Substitutions in a minibinder against a PadR family regulator

The target was a PadR family transcriptional regulator from Hominifimenecus microfluidus.

Target sequence: MANKELFTRSATEMIVLTVLAEQDMYAYQIGQEIKQRSHGLFSLSDGVLYSILYKLAKAGYVTEWTEESNRRIRVYYHLEPSGHEHYRNCLKEFYRAFSCLSEILPPEESMNEP

Starting minibinder sequence: GVPELDPDDPERRRRAERLAREEGLTLEEYAVKNNALVFVNENGRYYIVFEGDDGKVYILRASRERLERVLAARRERARQ

All structures and outcomes here were computed, so "better" and "worse" describe predicted interface quality, untested by experiment.

1. The first variant made V38T+F39V in the binder's first strand. V38 had rested against target E64 and V75, with backbone hydrogen bonds to target E64 and Y77, while F39 had reached target A27, L49, Y50 and L53. The result was a large predicted gain, and this became the parent sequence. T38 kept the backbone bonds and added a side-chain hydrogen bond to target E64, whereas V39 touched only target Y50. Threonine offers a hydroxyl on a valine-like shape, which probably suited the nearby carboxylate, although the smaller residue at 39 may also have helped the strand settle.

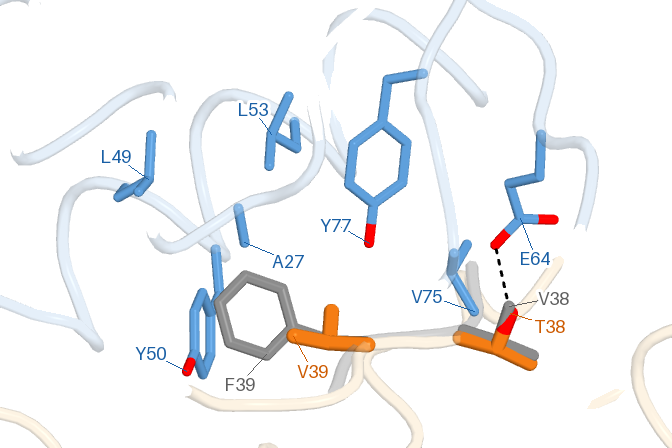
V38T+F39V, with old side chains in gray, new ones in orange, and target residues including Y50, E64 and Y77 in blue. Only one of the repeated predictions is pictured each time, with dashes for its possible hydrogen bonds; the text goes by what most predictions agree on, which may be fewer bonds.

2. L37R+T38P+V39F changed the same strand. Binder L37 had nestled among target L53, Y54, E64 and Y77, T38 had bonded to target E64 and Y77, and V39 had touched target Y50. Computed binding went down sharply. R37 formed a salt bridge with target E64 but left target L53 and Y77, P38 lost the hydrogen bonds, and F39 regained its earlier contacts. Proline has neither a backbone NH nor a hydroxyl, and the new charge pair apparently could not make up for the missing bonds and hydrophobic packing.

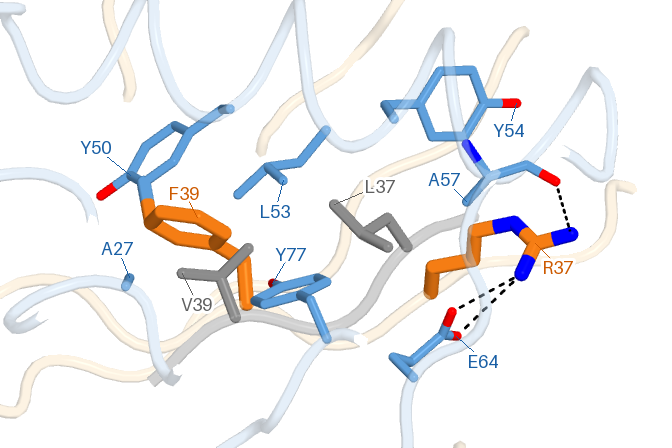
L37R and V39F beside target Y50, L53, Y54 and E64.

3. L37A+T38I+V40P replaced the binder's packed leucine, its hydrogen-bonding threonine and V40, which had only grazed target A27, I73 and V75. This variant was predicted to bind far worse, and it could not be placed reliably on the target. There were no contacts to interpret, but trimming the leucine and putting proline into a strand could both have undermined this edge of the binder.

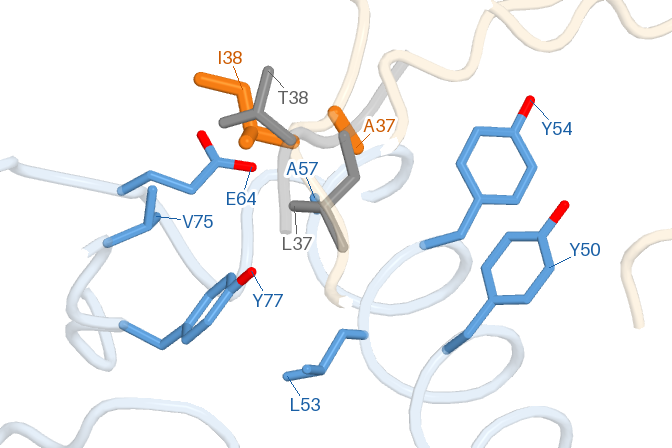
L37A and T38I with target L53, Y54, E64 and Y77.

4. V39I+V40I added a carbon to each of two binder valines, the first lying against target Y50 and the second near target A27, I73 and V75. A large predicted loss followed. I39 still met target Y50, I40 packed against target I73 and V75, and binder E42 gained a hydrogen bond to target Y28. These contacts did not explain the loss, though the extra bulk may have fitted the strand poorly.

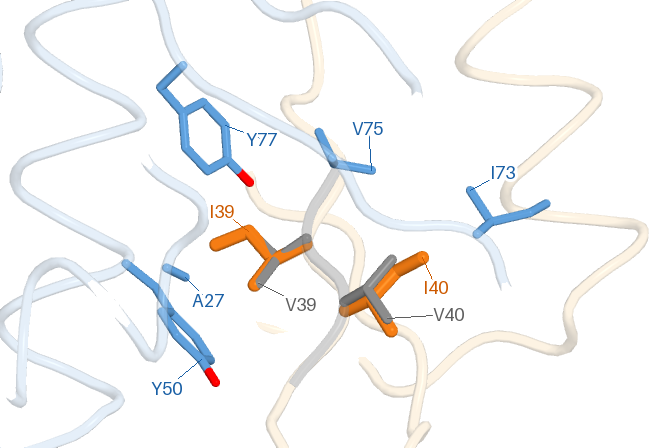
V39I+V40I near target Y50, I73 and V75.

5. In E4D+L37H+V49A, the binder's L37 was exchanged along with E4, which had touched target S45 and V48, and V49, which had lain against target Y50 and Y54. Computed binding fell steeply, leaving no dependable model of the complex. A polar histidine and a short alanine probably covered the target's tyrosine-rich surface less well than leucine and valine had.

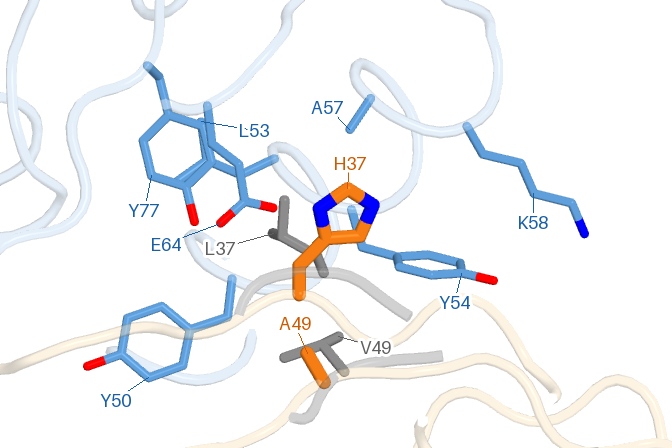
L37H and V49A with target Y50, L53, Y54 and Y77.

6. A36S+R64E+L71F altered a binder loop and the third helix. A36 had brushed target Y54, and L71 had contacted target E64 and T66. R64 had paired with target E68, bonded to the backbone of target R71 and leaned on target I73. The variant was predicted to bind much worse. S36 had no steady partner, and the binder's new E64 and F71 only skimmed target R71 and T66, respectively. Reversing the charge near target E68 plausibly loosened the helix's hold, though that substitution was not tested alone.

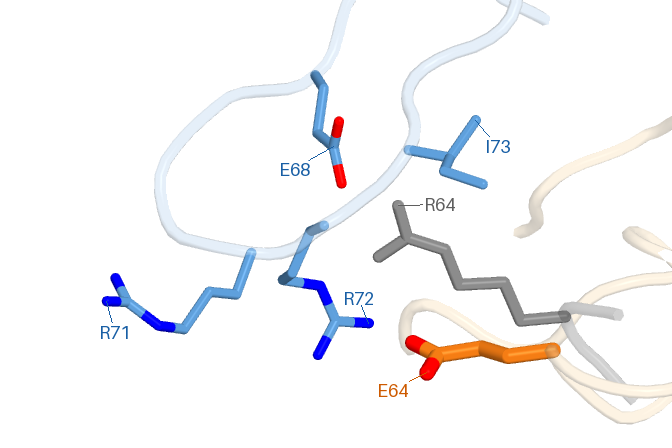
Binder R64E beside target E68, R71, R72 and I73.

7. V40D+N41D+G44D put aspartates at three lightly engaged binder positions. V40 had been near target A27, I73 and V75, N41 near target Y50, and G44 near target R72. Computed binding went up, making this the new parent sequence. D40 formed a salt bridge with target R74 and a hydrogen bond to the backbone of target V75, D44 paired with target R72, and D41 remained marginal. Binder Y46 also regained its starting contacts with target I73, and binder L5 reached target G47. Matching the target's arginines with acidic side chains was the likeliest source of the gain.

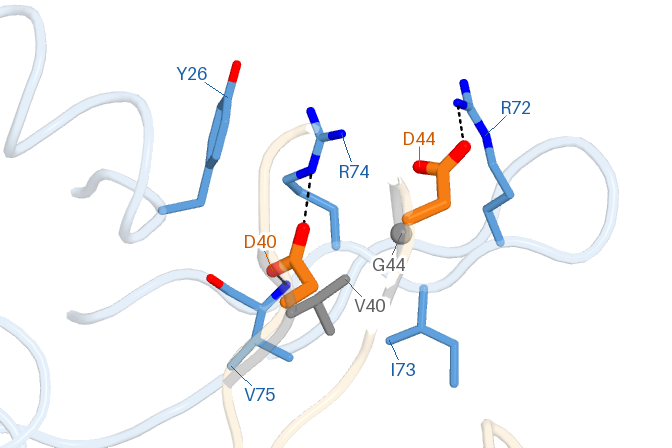
V40D and G44D with target R72, R74 and V75.

8. L5E+N35M+I59V+E68F was spread across the binder. L5 had touched target G47, N35 had grazed target Y54, and I59 had covered target G47 and Y50. Binder E68 had rested on target I73, close to the like-charged target E68. The outcome was a predicted loss. F68 packed against both of those residues, but E5 and M35 made no lasting contact, V59 kept only target Y50, and binder D40 lost its bond to target V75. Uncovering target G47 may have helped outweigh any relief of charge repulsion.

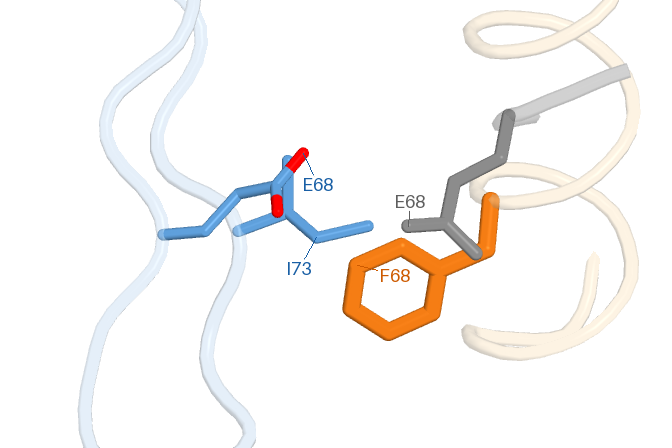
Binder E68F next to target E68 and I73.

9. L5W+D41E+Y46F+E68D involved binder L5 on target G47, D41 at the edge of target Y50, and binder Y46 and E68 on target I73, whose backbone Y46 had also hydrogen-bonded. Computed binding dropped heavily, and no trustworthy bound arrangement emerged. Phenylalanine lacks the hydroxyl for that bond, but an earlier parent sequence had managed without the bond, so the bulky tryptophan or the altered acids may have mattered as well.

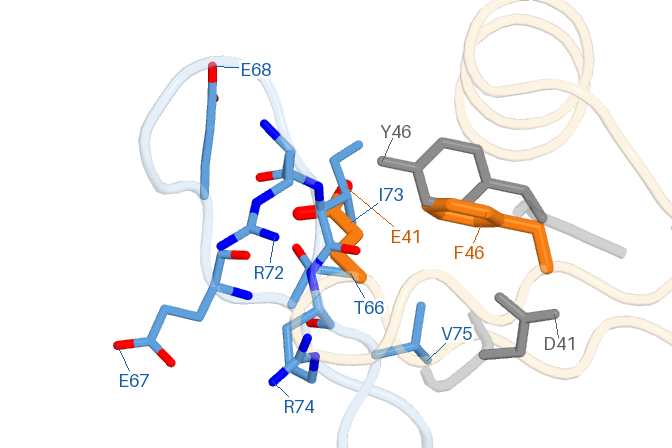
D41E and Y46F laid onto the parent's pose, near target R72, I73 and R74.

10. L37E+T38I+D40P+E51V replaced well-connected binder residues. L37 had occupied the patch around target L53, T38 had bonded to target E64, D40 had paired with target R74, and E51 had engaged target Y54 and K58. The predicted loss was large, with the binder's position left uncertain. Likely liabilities included an acid in a hydrophobic site beside target E64, a proline in the strand and the removal of salt-bridging side chains.

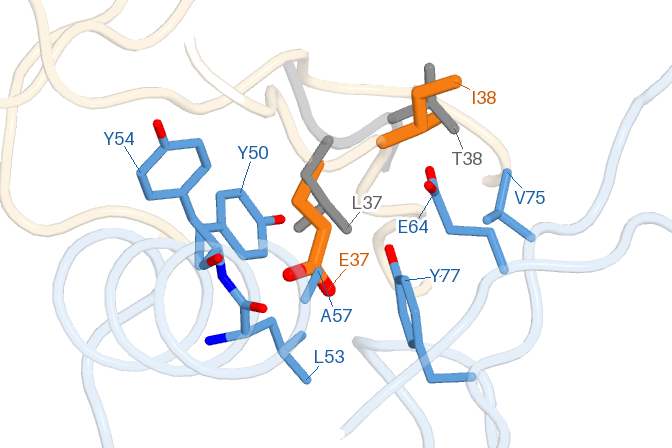
L37E and T38I overlaid on the parent's pose, with target L53, Y54, E64 and Y77.

11. L5F+A36L+E42S changed binder loops, where L5 had contacted target G47, A36 had just reached target Y54, and E42 had lain against target Y28. This variant was predicted to bind far worse. F5 touched target G47 and Y50, and L36 met target Y54 and K58, but S42 lost hold of the target. Binder L37, D44 and V49 also lost packing against target E64, R72 and Y50, respectively. The larger loop residues may have gained their contacts at the expense of the central fit.

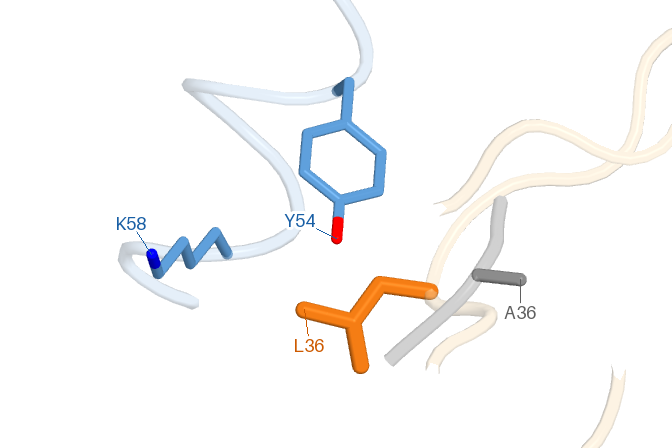
A36L alongside target Y54 and K58.

12. V2E+L5Y+R45N+A73L lay mostly outside the interface, since only L5, against target G47, had held a steady contact. It gave a predicted gain and was carried forward as the parent sequence. E2 packed against target S45 and hydrogen-bonded to it, Y5 stayed on target G47, and N45 and L73 remained unengaged. Binder R64 traded its salt bridge with target E68 for bonds to the backbone of target S69 and N70. Those bonds had also appeared in variant 11, so the new polar attachment at the N-terminus was a more appealing explanation, though no substitution was isolated.

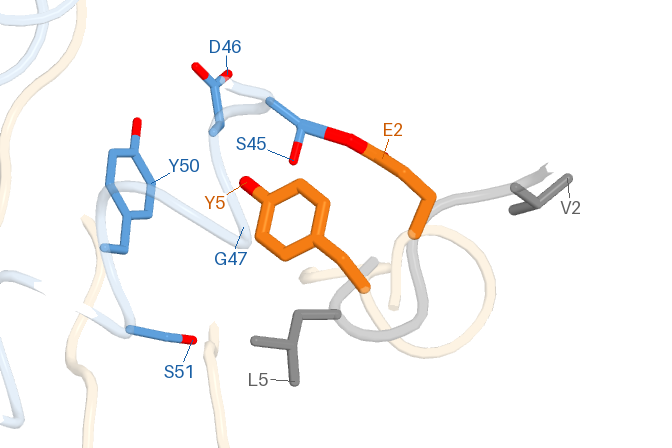
V2E and L5Y near target S45, D46 and G47.

13. Y5F+A36D+T38I+E51V altered binder Y5 on target G47, A36 near target Y54 and E64, T38 bonded to target E64 and Y77, and E51 on target Y54 and K58. Computed binding went far down. F5 spread onto target D46 and Y50, while D36 stayed peripheral. I38 and V51 preserved their backbone hydrogen bonds but lost, respectively, the side-chain bond to target E64 and the salt bridge to target K58. This suggested that the polar side chains contributed something the backbone alone could not supply.

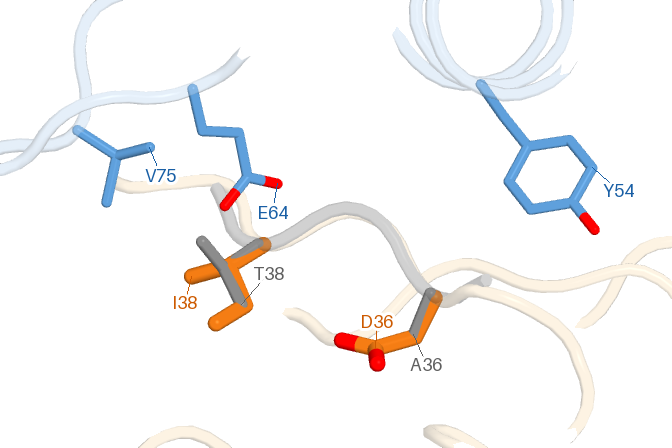
A36D and T38I with target Y54, E64 and V75.

14. Y5W+T38I+I59K exchanged the same threonine together with binder Y5 and I59, which had both touched target G47, with I59 also on target Y50. It produced a large predicted loss. W5 found no stable contact, K59 retained only target Y50, and I38 again lacked the side-chain bond to target E64. Binder Y47 also came off target Y50. New interactions of binder D40 and D41 with target R72 apparently could not offset the missing hydroxyl and the thinner packing on the target's helix.

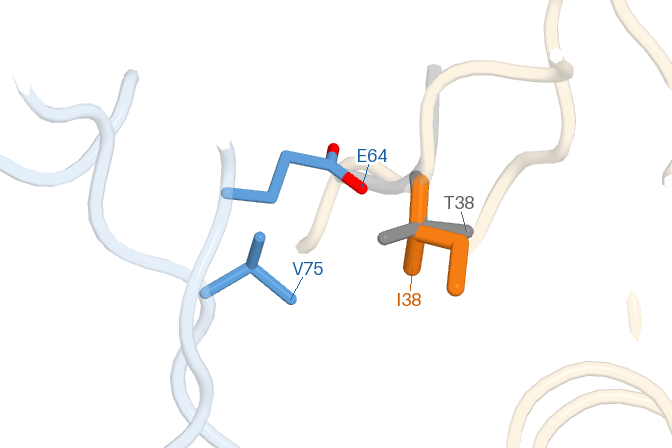
T38I beside target E64 and V75.

15. V39I+E42Q made conservative substitutions where the binder had touched target Y50 and Y28, respectively. The variant was predicted to bind worse. Both contacts survived, and binder D41 gained a hydrogen bond to target Y50, but it also sat close to the like-charged target D46. Binder N34 lost its backbone bond to target Y54, and L37 its packing on target E64. As in variant 4, isoleucine at 39 may have nudged the strand, although the lost charge at 42 could also have contributed.

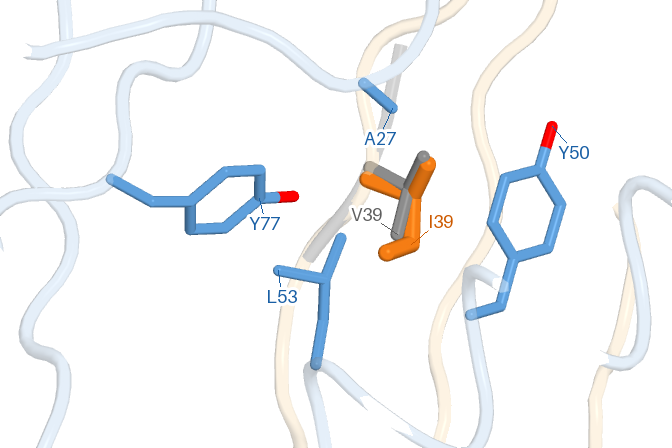
V39I among target A27, Y50, L53 and Y77.

16. A36M+D41W+Y47I+E51D enlarged two marginal binder residues, A36 near target Y54 and E64, and D41 near target Y50 and R74. It also replaced Y47, which had rested on target Y50, and shortened E51, the partner of target Y54 and K58. Computed binding went down greatly, and the complex had no reliable geometry. Crowding at the edges or a shorter reach toward target K58 were possible causes.

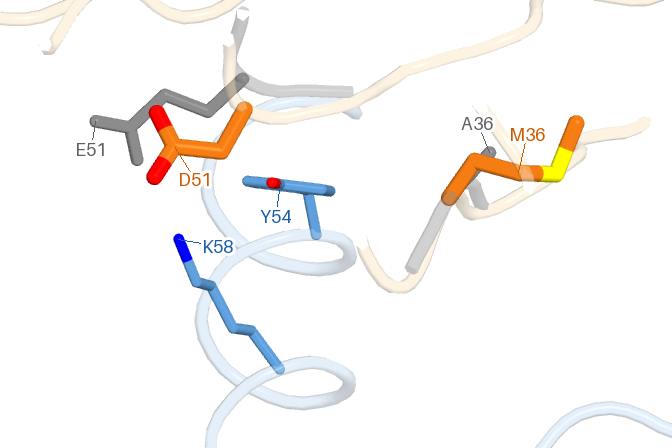
A36M and E51D near target Y54 and K58.

The best design overall was variant 12, which was predicted to bind far better than the starting design. It carried V38T+F39V, V40D+N41D+G44D and V2E+L5Y+R45N+A73L.

Final sequence: GEPEYDPDDPERRRRAERLAREEGLTLEEYAVKNNALTVDDENDNYYIVFEGDDGKVYILRASRERLERVLALRRERARQ

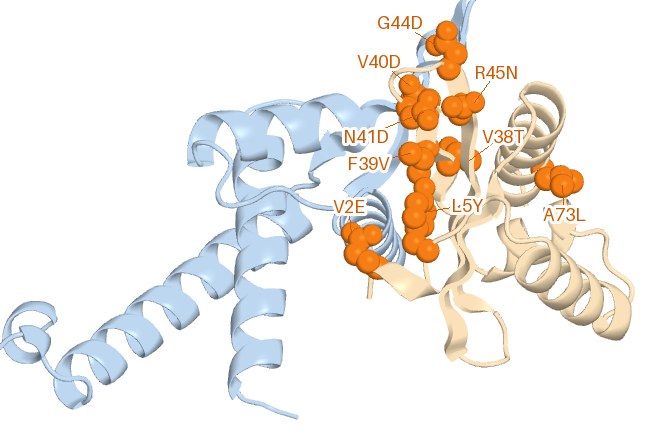
The final complex, with the target in pale blue, the binder in pale orange and side chains that differ from the start as orange spheres.

For this target, the predictions favored an interface built around the binder's first strand. That meant leucine at 37 against target L53, Y54 and Y77, threonine at 38 bonding to target E64 through both backbone and side chain, and a compact valine at 39 on target Y50. Around it, they favored acids facing the target's basic residues: binder D40 with target R74, D44 with target R72, and E51 with target K58. The best design also kept binder Y5, Y47, V49 and I59 as aromatic or aliphatic cover for target G47, Y50 and Y54. At the edges, binder E2 bonded to target S45, E42 lay on target Y28, and Y46 and R64 donated hydrogen bonds to the target's backbone between S69 and I73.

The predictions disfavored variants with proline in the first strand, a small or polar residue at 37, no hydroxyl at 38, a larger residue at 39, tryptophan at 5, a shorter side chain at 51 or an acid at binder position 64. Added hydrophobic contact often accompanied a predicted loss when existing interactions were disturbed. Every variant combined substitutions, so these preferences were inferences, best supported where the pattern recurred, as at binder positions 37 to 39.